# Swapping antibody side chains against an HNH domain-containing protein

The target, an HNH domain-containing protein from a marine sediment metagenome: MKIKIDPLDKLVAKYIKLRDKWCQRCSGTSGLQTAHFHSRRKRSVRYDEDNLCLLCFGCHSYLDGNPLEKVEFFKQRLGDRFDFLVARANRPAKPDKSAIALYLKERIKEME

The starting antibody Fv, numbered sequentially along each chain: VH: DVQLQESGPGLVKPSQSLSLTCTVTGYSITSVLYANWIRQFPGNKLEWMGYIYYNGNIKYNPSLKSRISITRDTSKNQFFLQLNSVTTEDTATYYCAIISKGEYYWGQGTLVTVSA VL: DIVLTQSPTIMSVSPGEKVTLTCSASSSVSSHGLYWYQQKPGSSPKVWIYSASNRASGVPARFSGSGSGTSYSLTISSMEAEDAASYFCLQRNVSSWTFGGGTKLELK

Predicted complex (target, then binder):
């Protein structure tokens, strides 16, 4: 089943672009995409800011094709928060989309 | 007009520690994705020594891991290299370099000679 | 512990000739993490080609990069005097970054 991009996915992508500004692996500024550590099928972390970062197409494709290096990249990036992200992803939880939307809108406003 | 400047002693005795400072102007090092130390030996071989990632996490070249320390002082916009227990094999030109916004900035380099 | 080998150490080339510089890896490396640096005497290295095939800003169109796996090349379609420099390949991954030994390119 193909996961459809919803309005909250677009909102978090806007936040991540403002937060990260350029590729978080190579610093490139072209072809920027919002990359997920845990796929969108992991609903508990789908919109979680620690689960996402900005990557150029090349770094995104590379890490998706190299799972061990993707794990090491996110471990380095998150530090101590990595294990907390994994724990959140493994717990069955329905995201409160309205609360997440309010949070993201407020964070975006602070950055604009 | 981002600029990097290496500073520190140019001569170090064997078994002592080599300490260098990279001073960054024109850009905040808290926004730098990677802050690196690289050295270039006589004969032009380059060796990556390690980096600080933007969040403060550090990676070292495994060949140096027991002797190297890289730190930063964000209030002074500086980052530092310490290499312990040096030998004449550590004689090199030392560069600091930062990577941010798709741009690569290198300092001029500073020669450090390890000699008795 | 990846080793990047660049041979020969010195290469002399006449103006207008095609130049191919090589970089061989001891084990497979990602083309995305493979870089080329140019260094002229008295200057620090500059990124020349990133991700195996992309020219850095300001690099003339006569330069191109290619390769995958264990074998990478930097090509100059027609040698110019200003291209005389040392060229280094670099592989990057999260664990460590490794430079090749470099090739000094001279104008004959």
């Amino acid at each position: 089943m193909k996961i459809k991009i919803d309005p909250l996915d677009k909102l978090v992508a806007k936040y991540i672009k403002l937060r990260d500004k350029w590729c978080q692996r190579c610093s490139g500024t072209s072809g920027l995409q919002t990359a997920h550590f845990h796929s969108r099928r992991k609903r508990s972390v789908r919109y979680d800011e620690d689960n996402l970062c900005l990557l150029c197409f090349g770094c995104h494709s590379y890490l998706d094709g190299n799972p061990l290096e993707k794990v090491e990249f996110f471990k380095q990036r998150l530090g101590d928060r990595f294990d907390f992200l994994v724990a959140r992803a493994n717990r069955p939880a329905k995201p409160d989309k309205s609360a997440i939307a309010l949070y993201l809108k407020e964070r975006i406003k602070e950055m604009e | 007009d981002v600029q990097l400047q290496e500073s520190g002693p140019g001569l170090v005795k064997p078994s002592q520690s080599l300490s260098l400072t990279c001073t960054v102007t024109g850009y905040s090092i808290t926004s730098v994705l990677y802050a690196n130390w690289i050295r270039q030996f006589p004969g032009n071989k380059l060796e990556w020594m390690g980096y600080i990632y933007y969040n403060g996490n550090i990676k070292y070249n495994p060949s140096l891991k027991s002797r190297i320390s890289i730190t930063r002082d964000t209030s002074k916009n500086q980052f530092f290299l310490q290499l312990n227990s040096v030998t004449t094999e550590d004689t090199a030109t030392y560069y600091c370099a930062i990577i941010s916004k798709g741009e690569y900035y290198w300092g001029q380099g500073t020669l450090v000679t390890v000699s008795a | 512990d990846i080793v990047l080998t660049q041979s020969p150490t010195i290469m002399s080339v006449s103006p207008g000739e095609k130049v191919t510089l090589t970089c061989s890896a001891s084990s497979s490396v990602s083309s995305h993490g493979l870089y080329w640096y140019q260094q002229k005497p008295g200057s620090s290295p500059k990124v020349w080609i990133y991700s195996a095939s992309n020219r850095a800003s300001g690099v003339p169109a006569r330069f191109s990069g290619s390769g995958s796996g264990t074998s990478y090349s930097l090509t100059i379609s027609s040698m110019e005097a200003e291209d005389a420099a040392s060229y280094f390949c670099l592989q990057r991954n999260v664990s460590s970054w490794t430079f090749g030994g470099g090739t000094k390119l001279e104008l004959k």

All structures and outcomes here are computed predictions, not measurements.

## Step 1: Light H32->S

Q: Light H32, in CDR-L1, rests against target G58 and C59. Can serine replace it?

A: The variant scores below the starting design, which remains the template. Serine hydrogen-bonds to target R25 but loses C59, suggesting that the ring's coverage matters more.

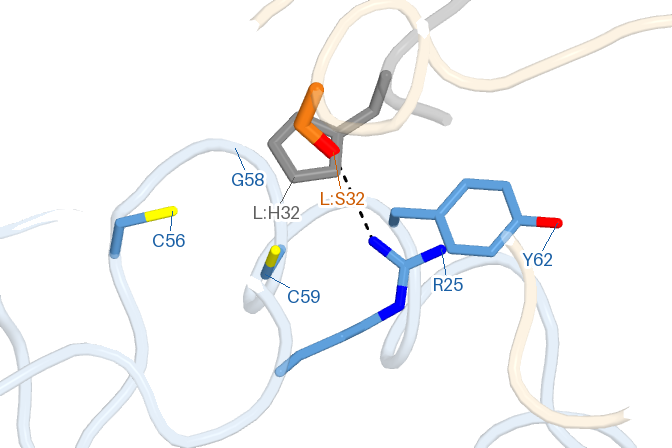
Light H32->S near target R25, G58 and C59, with the old side chain gray, the new one orange and target residues blue. Each close-up shows one of several predicted models, with close polar atoms joined by dashes; the text counts only contacts that most of the models share.

## Step 2: Light G33->V

Q: Light G33 has no lasting target contact. What does valine do here?

A: It scores above the template and is carried forward. Valine meets target Y62, as light H32 now does, while heavy L33 gains target R25 and C26. This added nonpolar contact probably outweighs a lost hydrogen bond from light R92 to R25.

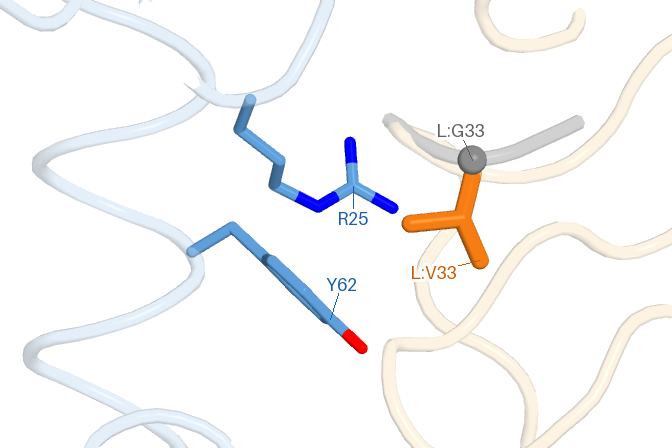
Light G33->V with target R25 and Y62.

## Step 3: Heavy Y54->K + heavy S100->R

Q: Heavy Y54 leans on and hydrogen-bonds to target R77, while heavy S100 grazes target W22 and S27. How do two positive charges fare?

A: Binding is less likely, by the model. Lysine leaves R77, and neither new side chain makes firm contact. Either swap could be responsible.

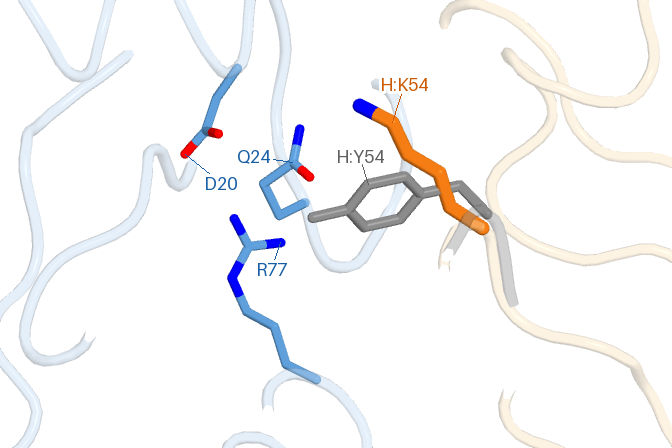
Heavy Y54->K with target D20, Q24 and R77.

## Step 4: Light H32->S

Q: With light V33 present, light H32 covers target G58, C59 and Y62 and hydrogen-bonds to C59's backbone. What does serine do now?

A: It scores far below the template. Serine keeps only G58, and heavy L33 loses target R25 and C26. Histidine does more in this template, which may explain the steeper fall.

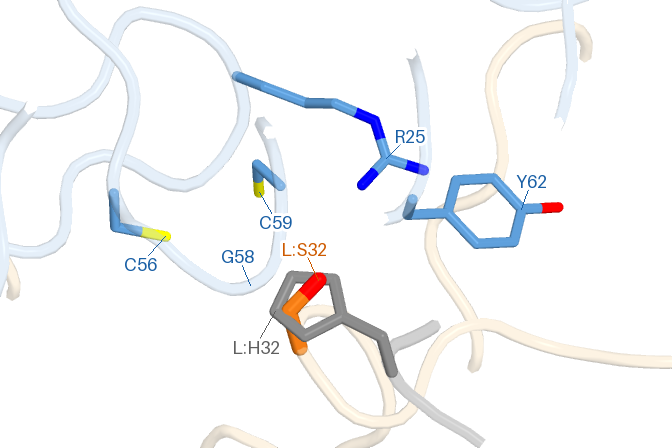
Light H32->S with target G58, C59 and Y62.

## Step 5: Light H32->V + light V33->G

Q: Both residues touch target Y62, and light H32 also holds target G58 and C59. What if valine moves to position 32 and glycine returns to 33?

A: The pair scores below the template. Valine keeps G58 and C59, but neither position reaches Y62, and the backbone hydrogen bond disappears. Undoing step 2 may account for some or all of the loss.

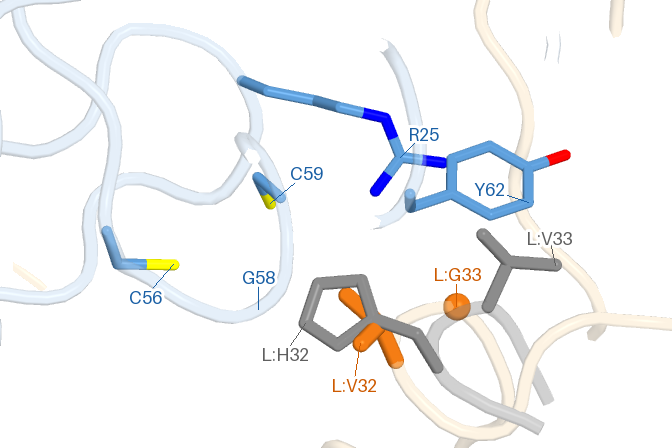
Light H32->V + light V33->G with target G58, C59 and Y62.

## Step 6: Heavy Y51->K

Q: Heavy Y51, in CDR-H2, lies against target Q76 and hydrogen-bonds to it. Can lysine do that job?

A: The model rates binding far less likely. It cannot place the antibody reliably, so the new contacts are unknown. A flexible, charged chain may be a poor substitute for a flat ring with a hydroxyl.

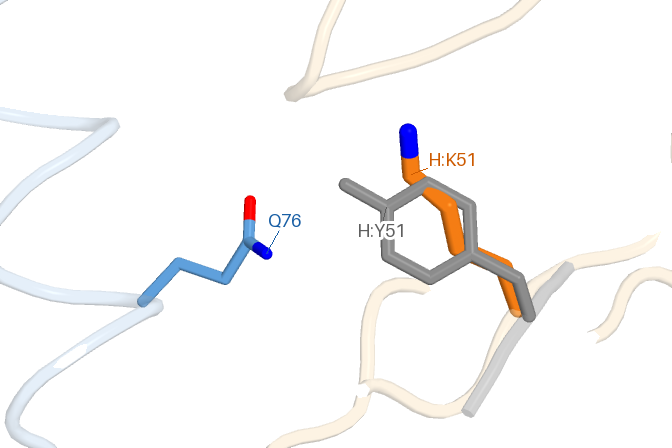
Heavy Y51->K overlaid on the template's pose, beside target Q76.

## Step 7: Light V94->R

Q: Light V94, in CDR-L3, nestles against target E69, E72 and F73, its backbone hydrogen-bonding to E69. Does arginine suit these acidic neighbours?

A: The swap scores far below the template. Arginine forms a salt bridge with E69 but loses E72, F73 and the backbone bond. Compact, nonpolar fit seems to matter more here than matching charge.

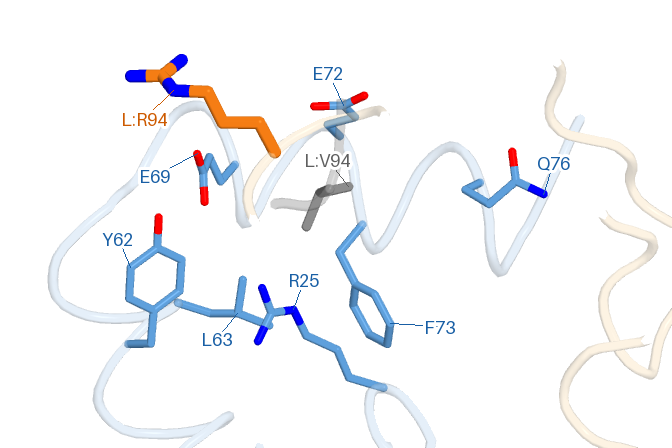
Light V94->R with target E69, E72 and F73.

## Step 8: Light S95->T

Q: Light S95 only brushes target E69. What does threonine's extra methyl change?

A: By the model, this variant is more likely to bind, and it becomes the template. Threonine hydrogen-bonds to target E72, perhaps because branching steadies its hydroxyl. Light N93 loses contact with E69.

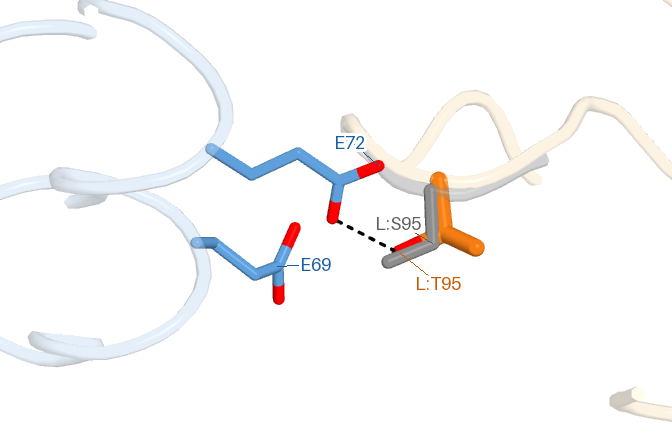
Light S95->T with target E69 and E72.

## Step 9: Light H32->S

Q: Light H32 still spans target G58, C59 and Y62. How does serine fare alongside light T95?

A: The design scores far below the template. Serine again retains only G58, and light T95 loses its bond to target E72. The smaller side chain apparently cannot cover this helix.

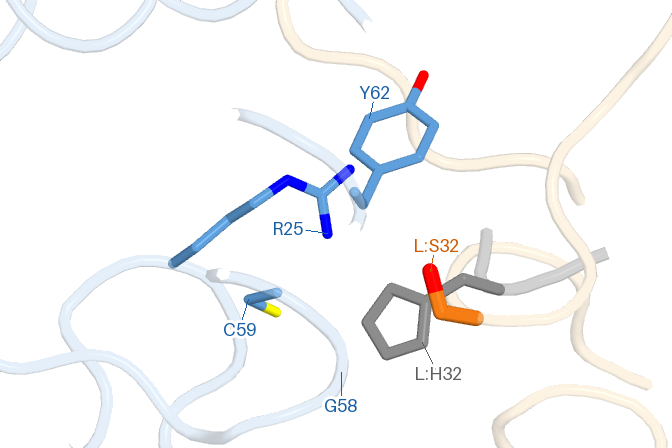
Light H32->S beside target G58, C59 and Y62.

## Step 10: Light S30->D

Q: Light S30 sits against target Y62. What happens with a negative charge here?

A: Predicted binding becomes less likely. Aspartate keeps Y62 and forms a salt bridge with target R25. However, heavy K59 loses its salt bridge with target E72, and heavy Y51 its hydrogen bond to target Q76. Those distant losses may outweigh the local gain.

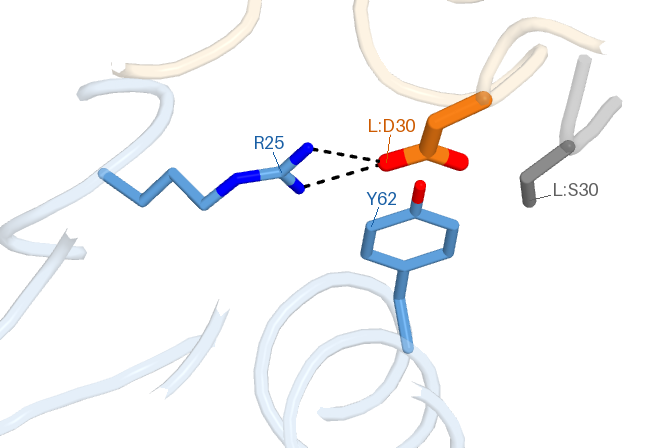
Light S30->D with target R25 and Y62.

## Step 11: Heavy S31->D + heavy N55->S

Q: Heavy S31 skims target W22, and heavy N55 hydrogen-bonds to the backbone of target R77. How do aspartate and serine compare?

A: Together they score above the template, and both are kept. Aspartate only grazes target K21 and W22. Serine bonds to target Q76's backbone and rests against R77, while heavy N57 settles against Q76 and heavy Y54 lets go of R77. A closer fit at this helix end may help, but neither swap can be credited alone.

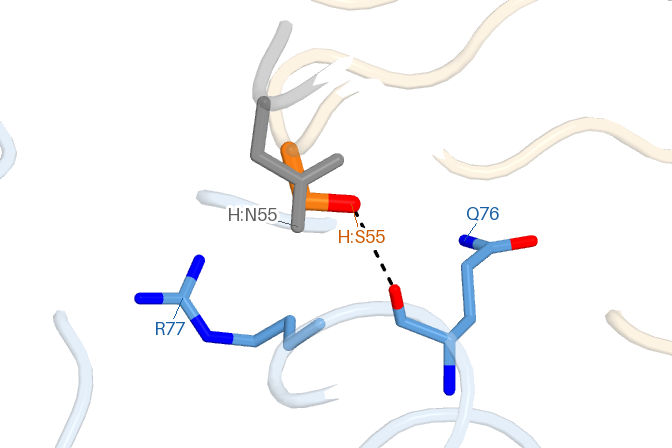
Heavy N55->S with target Q76 and R77.

## Step 12: Light R92->T

Q: Light R92 hydrogen-bonds to target R25 through its own backbone. Does its side chain matter?

A: Threonine scores about level with the template, so arginine stays. The bond survives, as expected for a contact made by the main chain.

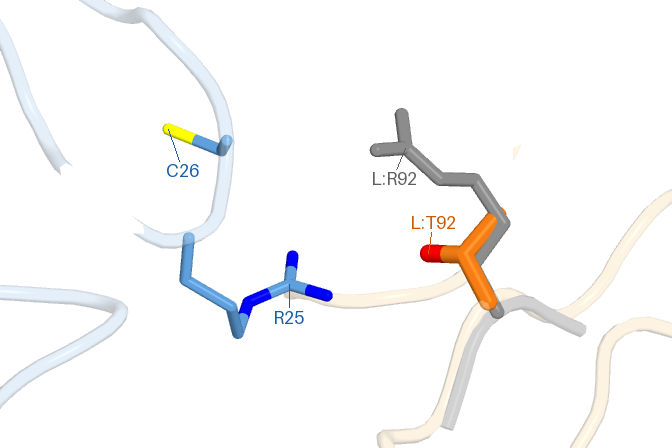
Light R92->T with target R25 and C26.

## Step 13: Heavy Y53->Q + heavy S100->P

Q: Heavy Y53 lies across target Q76 and R77, hydrogen-bonding to R77 and target Q24's backbone. Heavy S100 grazes target W22 and S27. What do glutamine and proline do?

A: This combination scores below the template. Glutamine just brushes Q76, proline makes no stable contact, and heavy S55 loses its hold. Losing tyrosine's bridge is a plausible cause, though proline could also distort CDR-H3.

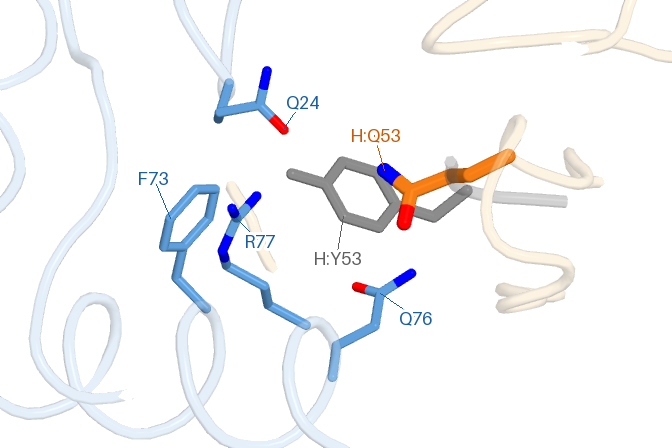
Heavy Y53->Q with target Q24, Q76 and R77.

## Step 14: Heavy Y27->E + light S30->L

Q: Heavy Y27 is in faint contact with target W22, and light S30 meets target Y62. How do glutamate and leucine fare?

A: The pair is far less likely to bind, by the model. Glutamate makes no lasting contact, and leucine still meets Y62. These contacts do not explain the drop.

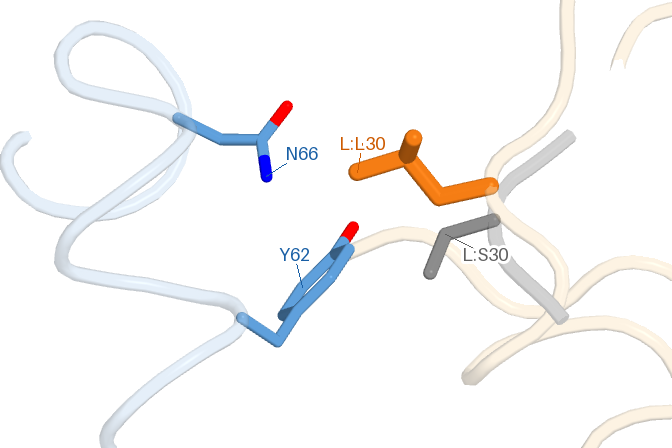
Light S30->L with target Y62 and N66.

## Step 15: Light Y35->A

Q: Light Y35 only skims target C26. What happens without its ring?

A: Alanine scores below the template. It loses that faint contact, which seems too little to explain the result. The ring may support the antibody's own loops.

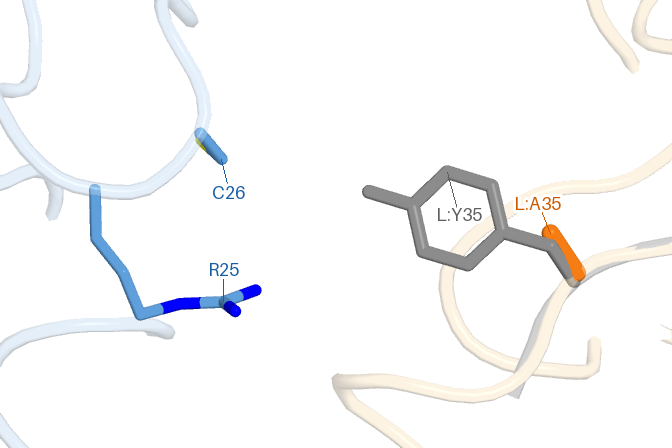
Light Y35->A with target R25 and C26.

## Step 16: Heavy Y53->R + heavy N57->S

Q: Heavy Y53 links target Q24, Q76 and R77, while heavy N57 touches Q76 and bonds to its backbone. Can arginine and serine stand in?

A: They score far below the template. Arginine keeps only the bond to Q24's backbone, serine scarcely reaches Q76, and heavy S55 loses its contacts. The weakened grip on Q76 and R77 is a likely cause, though the swaps cannot be separated.

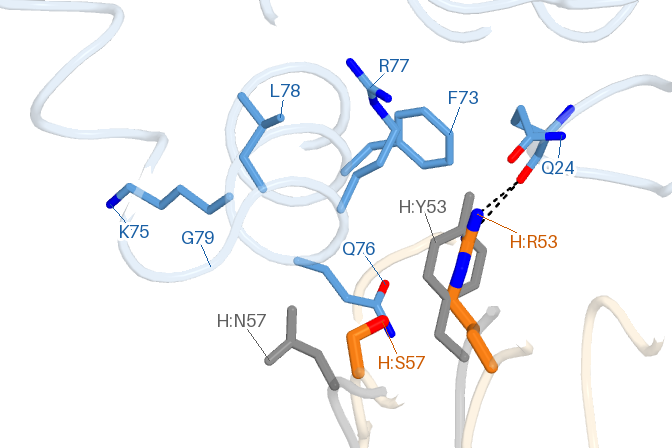
Heavy Y53->R + heavy N57->S with target Q24, Q76 and R77.

## What this target wants

The best design carries light G33->V + light S95->T + heavy S31->D + heavy N55->S. It scores far above the start, with a confidently predicted interface.

Its sequence: VH: DVQLQESGPGLVKPSQSLSLTCTVTGYSITDVLYANWIRQFPGNKLEWMGYIYYSGNIKYNPSLKSRISITRDTSKNQFFLQLNSVTTEDTATYYCAIISKGEYYWGQGTLVTVSA VL: DIVLTQSPTIMSVSPGEKVTLTCSASSSVSSHVLYWYQQKPGSSPKVWIYSASNRASGVPARFSGSGSGTSYSLTISSMEAEDAASYFCLQRNVTSWTFGGGTKLELK

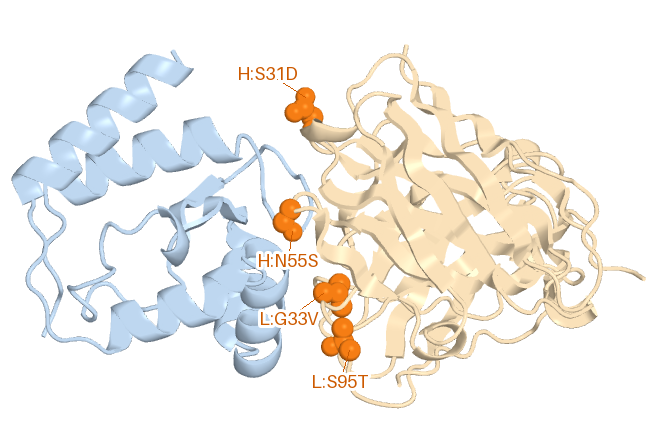
The final complex, with the target pale blue, the antibody pale orange and the changed side chains as orange spheres.

Around target G58, C59 and Y62, the predictions favor histidine at light 32, a compact nonpolar valine at light 33 and serine at light 30. Near target E69, E72 and F73, they favor valine at light 94 and threonine's hydroxyl at light 95, with heavy K59 supplying a salt bridge.

At target Q76 and R77, they favor tyrosines at heavy 51 and 53, alongside small polar residues at heavy 55 and 57, though only position 51 is tested alone. Heavy L33, Y34, K101 and G102, all untested, hold the target loop from W22 to S27. Light 92 contributes its backbone and tolerates threonine.

The predictions argue against shrinking light H32 or Y35, putting lysine at heavy 51, or trading an existing fit for a salt bridge, as at light 30 and 94.